The target was the ANTAR domain-containing protein from Mycobacterium.

Target sequence: MGSTGGSQPMTANRGPAAISSGSNSGRVLDTARGILIALRRCPAETAFDELHNAAQRHRLPVFEIAWALVHLAVEGSTPCRSFVDAQSAARREWGQLFAHAAA

Starting binder sequence: SNEEKLKAKKEKLIDEEIDKLIKEVKKMKGVSEAKKKNIIAFLKFMRKELKEDEEISLEDLKENLENLKESLEQHKEFAKEAN

All structures and binding outcomes described here were computed, and none was measured.

Round 1 tried F42Y+M46P+S71K in the binder. On helix 2, F42 had rested against target F63, E64, W67 and F83, with M46 also on F63 and W67. On helix 3, S71 had touched target P61. Predicted binding went sharply downward, and no reliable pose emerged. Proline probably disrupted helix 2, although the other replacements may also have hurt.

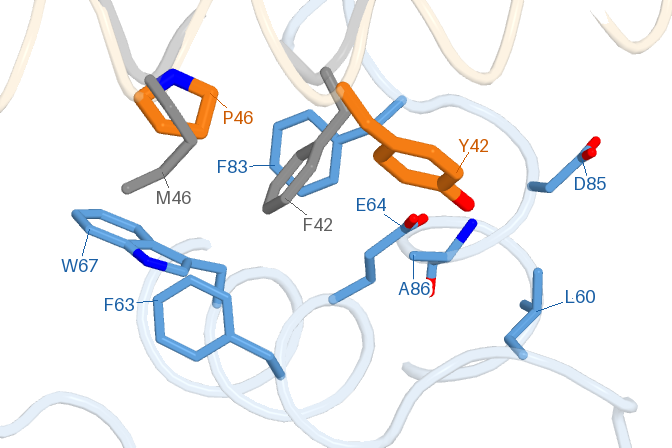
F42Y and M46P laid onto the earlier pose near target F63, W67 and F83, with old side chains gray, new ones orange and target residues blue. Each close-up shows one of several predicted models, with close polar atoms joined by dashes; the text follows the consensus of the predictions, so the two can differ.

Round 2 tried L58Q+D60E. Binder L58 had made no steady target contact, while D60 had formed a salt bridge with target R27. The predicted hold was about the same, so the parent sequence stayed. E60 only grazed R27, and hydrogen bonds to target D85 and the S25 backbone disappeared elsewhere, suggesting that these polar links were dispensable.

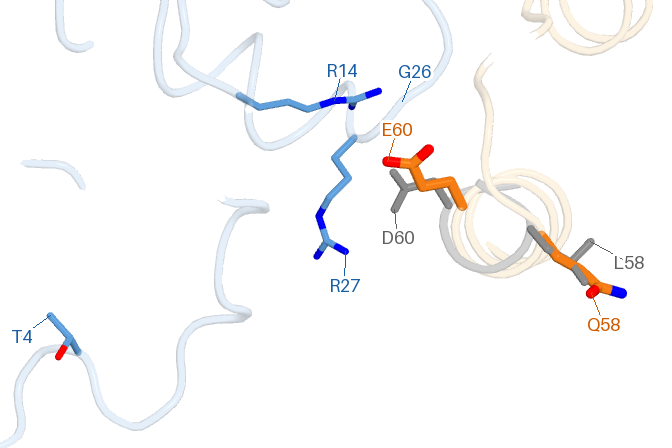
D60E and L58Q, shown with target G26 and R27.

Round 3 introduced E49N+L50S+N64E. Binder E49 had leaned on target W67, L50 had brushed target S25, and N64 had hydrogen-bonded to that serine's backbone. The variant was predicted to underperform the parent sequence badly and could not be placed with confidence. One possible cause was that glutamate, unlike asparagine, cannot donate a side-chain hydrogen bond.

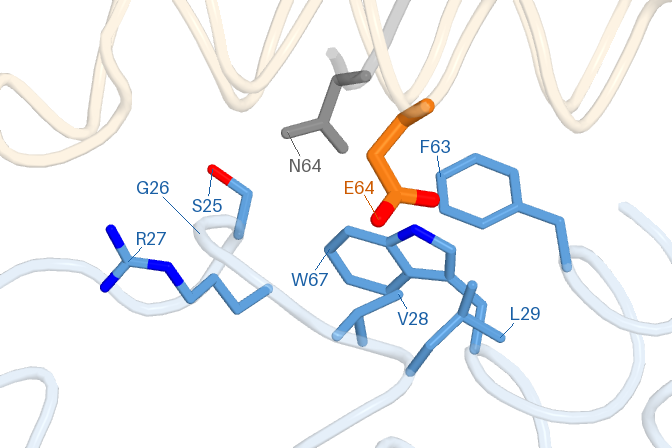
N64E laid onto the earlier pose near target S25, G26 and F63.

Round 4 tested N64T+Q74Y. Both binder amides had bonded to target backbone, N64 at S25 and Q74 at V62, and Q74 had also touched target P61. Computed binding fell steeply. T64 only skimmed target S25, G26 and F63, while Y74 lay against target L60 and P61. Both hydrogen bonds were gone, and the ring's packing apparently could not compensate.

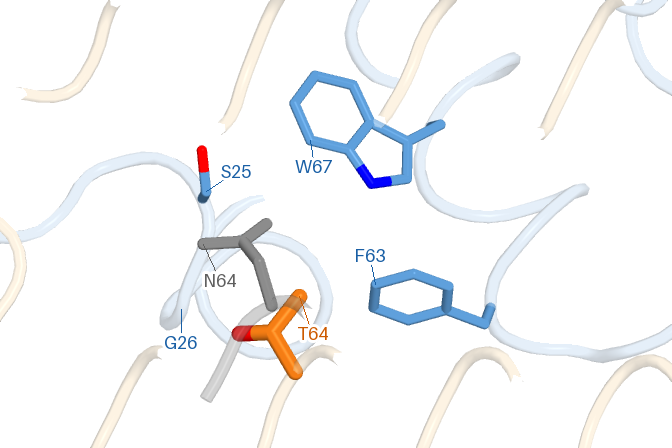
N64T with target S25, G26 and F63.

Round 5 combined E49L+Q74K+F78Y. Binder E49 had contacted target W67, Q74 had met target P61 and V62, and F78 had covered target Q56, R59 and L60. The modelled hold became much looser, with no dependable pose. Placing a lysine near the positive target R59 may have contributed, but the replacements could not be judged separately.

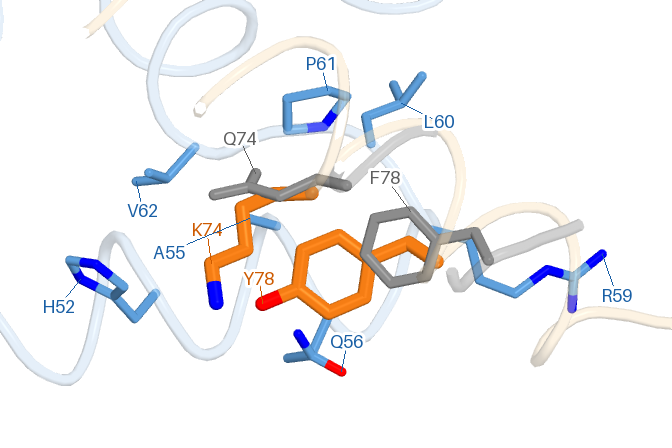
F78Y and Q74K laid onto the earlier pose near target Q56, R59 and P61.

Round 6 tried A41F+F78T+A82I. Binder A41 had touched target S82, F78 had covered target Q56, R59 and L60, and A82 had grazed that arginine. The variant underperformed the parent sequence in the prediction. F41 still met target S82, but binder T78 and I82 scarcely reached R59. Threonine was probably too small to cover the surface the ring had occupied.

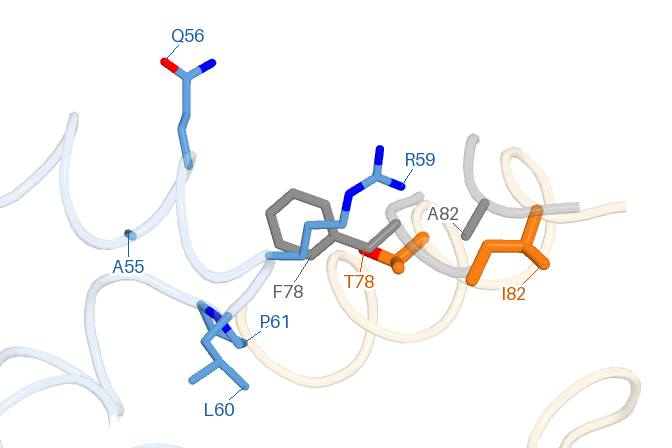
F78T and A82I with target Q56, R59 and L60.

Round 7 introduced A34E+N67Y+H75N. Binder A34 had lacked a steady partner, N67 had touched target F63, and H75 had contacted target P61 and hydrogen-bonded to target E64. Predicted binding moved upward, and this variant became the parent sequence. Y67 reached target L29 as well as F63, N75 kept only P61, and E34 made no lasting contact. The tyrosine's wider hydrophobic coverage plausibly outweighed losing both the hydrogen bond and a salt bridge from binder K35 to target D85, though its effect was not isolated.

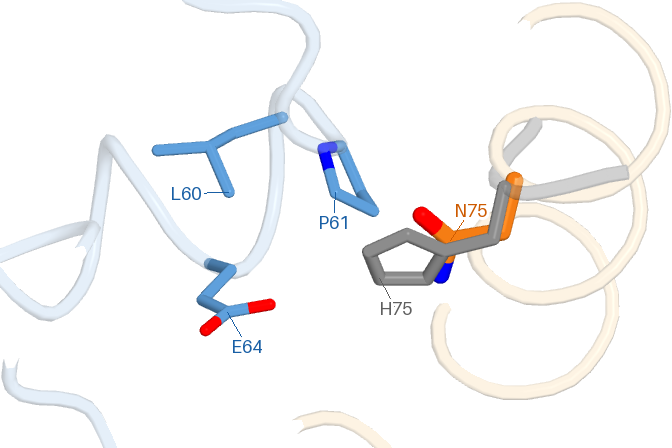
H75N with target L60, P61 and E64.

Round 8 tested F42L+N64G+Y67H. Binder F42 had sat among target F63, E64, W67 and F83, its backbone bonded to that of target S82. N64 had bonded to target S25, and Y67 had covered target L29 and F63. The computed hold loosened greatly, leaving the pose uncertain. All three side chains shrank, which likely removed packing, and glycine may have destabilized helix 3.

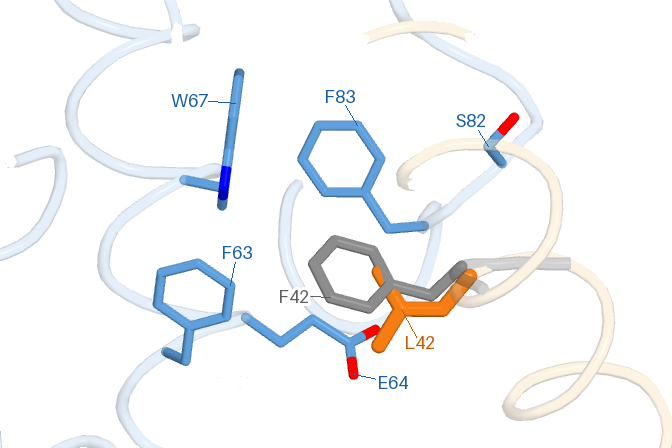
F42L laid onto the earlier pose near target F63, W67 and F83.

Round 9 made F42V+M46S, at two binder positions that had both pressed against target F63 and W67. The variant was predicted to fall far short of the parent sequence, and no trustworthy pose was found. A short, branched valine and a small, polar serine probably could not cover these aromatic rings.

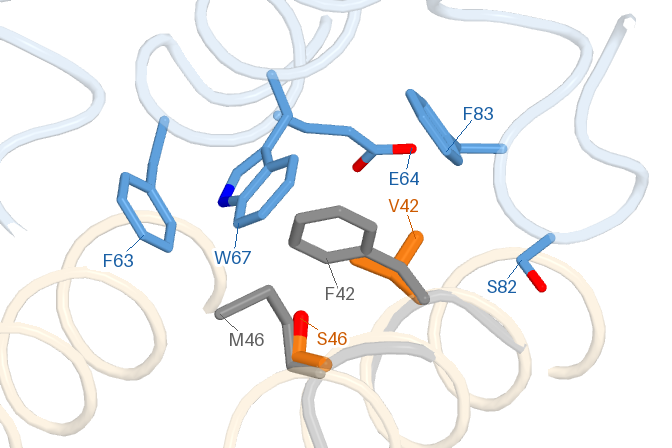
F42V and M46S laid onto the earlier pose near target F63, W67 and F83.

Round 10 tried A41G+M46Q+S71T. The old binder residues had touched the target at S82, at F63 and W67, and at P61, respectively. Modelled binding dropped sharply, without a settled pose. Glutamine is close to methionine in size, so its polarity may have been the problem, although glycine and threonine also suit helices poorly.

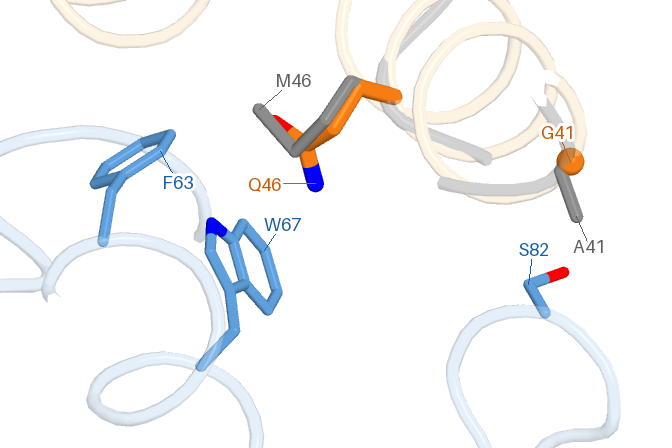
M46Q and A41G laid onto the earlier pose near target F63, W67 and S82.

Round 11 introduced L43Y+L50F+I56L. Binder L43 had made no steady target contact, while L50 and the loop residue I56 had only brushed target S25. The predicted hold tightened, and all three replacements entered the parent sequence. F50 now rested on S25, L56 skimmed target S25 and G26, and binder N64 gained packing against G26. Y43 still had no steady partner. A closer fit around this target loop was a likely explanation.

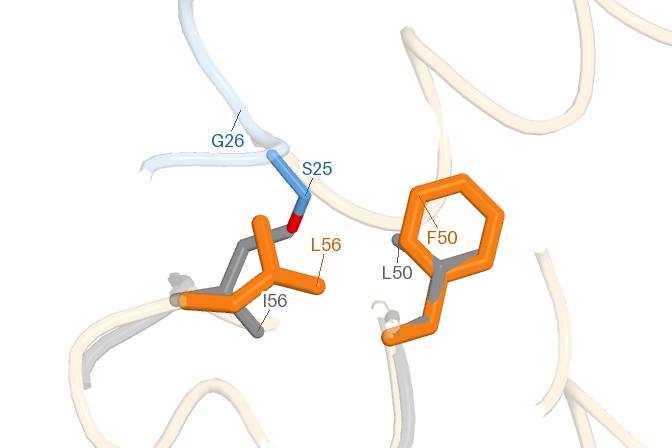
I56L and L50F beside target S25 and G26, with the old binder laid onto the new pose.

Round 12 tested M46Q+Q74H+A82V. Binder M46 had lain on target F63 and W67, Q74 had engaged target P61 and the V62 backbone, and A82 had grazed target R59. In the prediction, the variant greatly underperformed the parent sequence and had no reliable placement. Polarity at position 46 was again a suspect, as was losing the amide at 74.

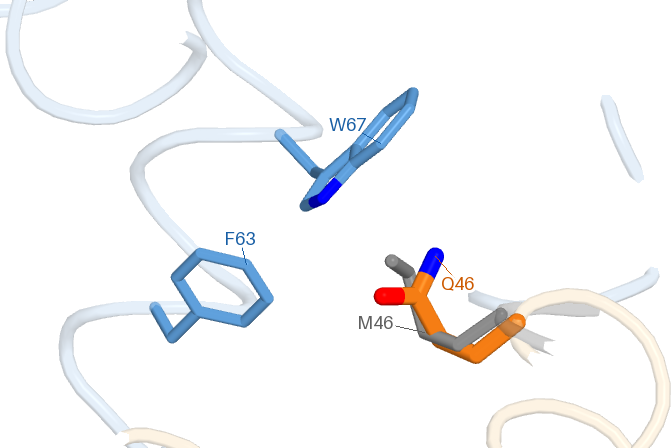
M46Q laid onto the earlier pose near target F63 and W67.

Round 13 combined A41P+L68Y+F78M. Binder A41 had brushed target S82, L68 had touched target F63, and F78 had covered target Q56, R59 and L60, with a backbone hydrogen bond to R59. Computed binding went far downward. The pose shifted, with P41 and Y68 keeping the same partners and M78 meeting target R59, L60 and P61. Binder K35 and N38 gained polar links, but F42 lost target E64, and F45 lost target W67 and S82. Proline may have distorted helix 2, or the bulkier tyrosine may have displaced the binder.

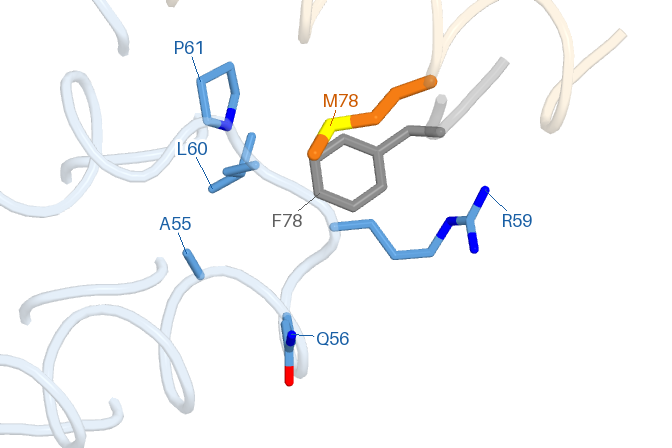
F78M with target Q56, R59, L60 and P61.

Round 14 tried K35E+F42R+E52Q. Binder K35 had skimmed target R59 and L60, F42 had occupied the target's aromatic patch, and E52 had lacked steady contact. The hold was predicted to be much looser. R42 formed a salt bridge with target E64 and touched target S82 and F83, but no longer F63 or W67. Binder E49 also lost W67, while E35 and Q52 had no steady partners. A charge pair seemed a poor substitute for aromatic packing.

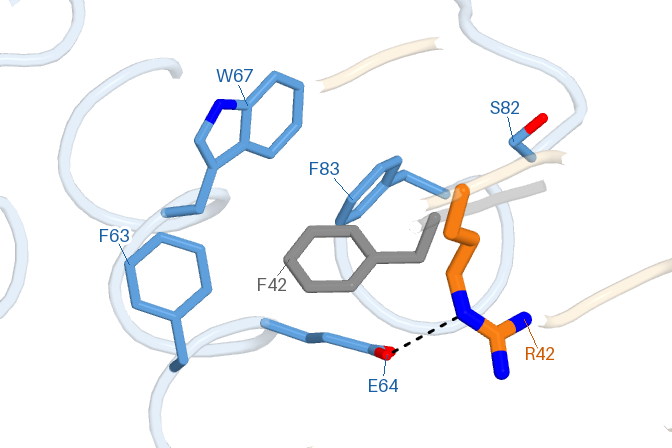
F42R with target F63, E64, W67 and F83.

Round 15 made F45L+L68I. Binder F45 had spread over target W67, C80, S82 and F83, and L68 had touched target F63. The variant roughly matched the parent sequence in predicted binding and was not kept. L45 retained only S82 and F83, and I68 stayed on F63. Binder M46 lost F63, and N64 moved its hydrogen bond from target G26 to S25. A large ring at position 45 appeared unnecessary.

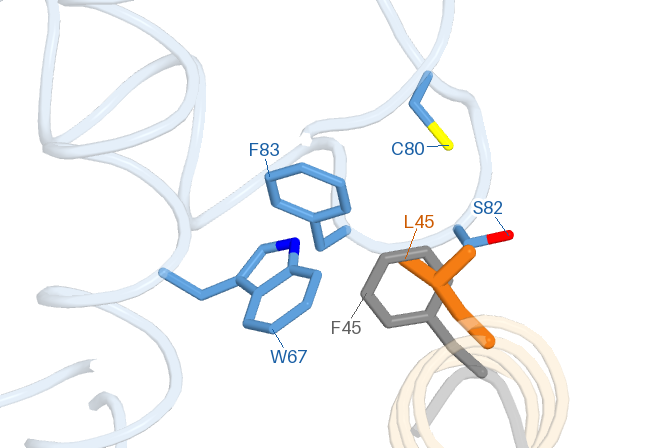
F45L with target W67, C80, S82 and F83.

Round 16 tested F45H+E81M. Binder F45 had covered target W67, C80, S82 and F83, and E81 had formed a salt bridge with target R59. Predicted binding rose, making this the parent sequence. H45 gave up C80, kept the other contacts and hydrogen-bonded to W67, while M81 lay against R59. Elsewhere, binder D60 and E63 gained packing on target R27, and L56 took over from N64 in packing against target G26. Histidine's combination of a ring and a polar bond may have helped, as may methionine's nonpolar contact.

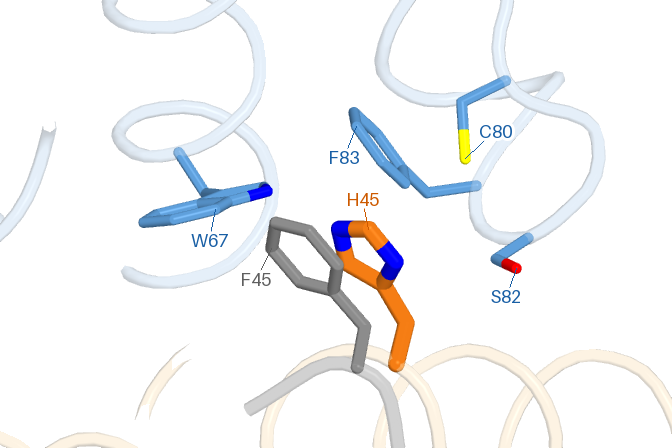
F45H with target W67, C80, S82 and F83.

Round 17 introduced H45L+L56I+F78M. Binder H45 had engaged target W67, S82 and F83, L56 had touched target G26, and F78 had covered target Q56, R59, L60 and P61. The modelled hold loosened. L45 lost W67, hydrogen bond included, I56 moved to target S25, and M78 lost Q56. Binder F42 also lost its backbone bond to target S82, and E63 its salt bridge to target R27. These losses probably added up.

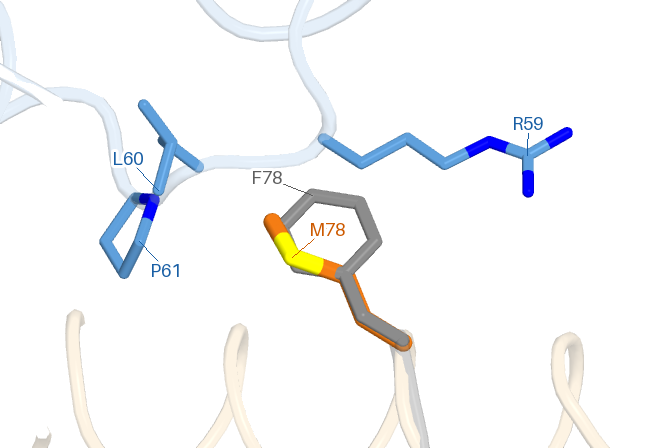
F78M beside target R59, L60 and P61, with the old binder laid onto the new pose.

Round 18 tried F42Y+L56V+S71K. Binder F42 had sat in the aromatic patch, L56 against target G26, and S71 against target P61. The variant was predicted to trail the parent sequence by a wide margin, and its pose was unresolved. F42Y and S71K had also appeared together in round 1, so the proline there need not have been the only problem. The added hydroxyl or the long lysine may have crowded the interface.

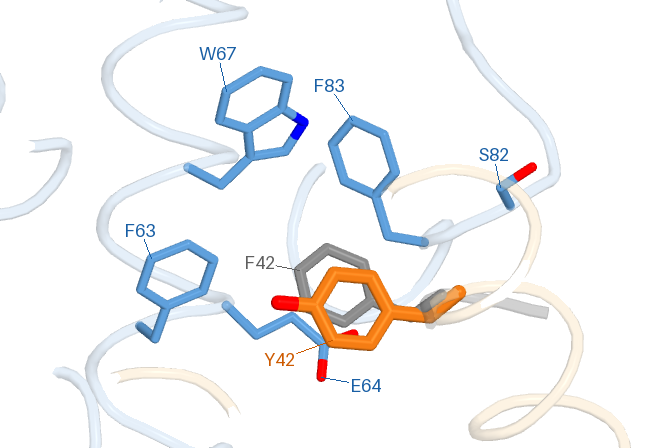
F42Y laid onto the earlier pose near target F63, E64, W67 and F83.

The best design overall came from round 16. It carried A34E+L43Y+F45H+L50F+I56L+N67Y+H75N+E81M and was predicted to bind far better than the start, with a confidently modelled interface.

Final binder sequence: SNEEKLKAKKEKLIDEEIDKLIKEVKKMKGVSEEKKKNIIAFYKHMRKEFKEDEELSLEDLKENLEYLKESLEQNKEFAKMAN

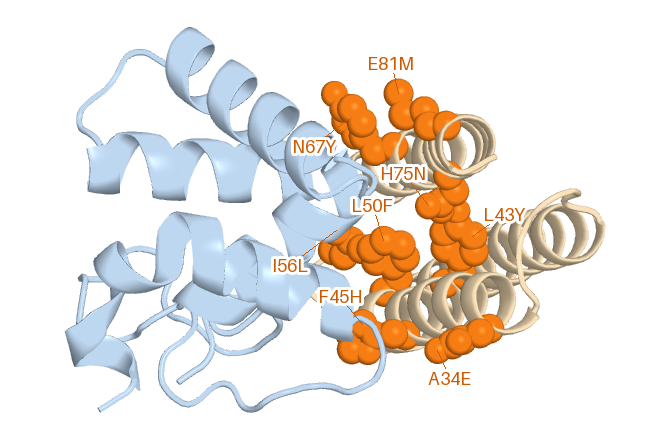
The whole final complex, with the target pale blue, the binder pale orange and side chains that differ from the start as orange spheres.

Because replacements always came in groups, the preferences at single positions remained inferences. The predictions favored a hydrophobic center, with binder F42 and M46 on target F63 and W67, Y67 extending to target L29, and leucine or isoleucine at 68. At binder position 45, they favored a histidine able to both pack against and hydrogen-bond to target W67. On one flank, the preferred binder set the N64 amide, F50 and L56 against the target loop around S25 and G26. On the other, it placed a small S71 by target P61, the Q74 amide on the target V62 backbone, and the nonpolar F78 and M81 against target R59.

The predictions disfavored variants with smaller, polar or charged replacements at binder positions 42 and 46, without the amides at 64 and 74, with more bulk at 71, or without phenylalanine at 78. Proline and glycine in the contacting helices also fared poorly. Peripheral salt bridges appeared easier to give up than close packing on the target's aromatic patch.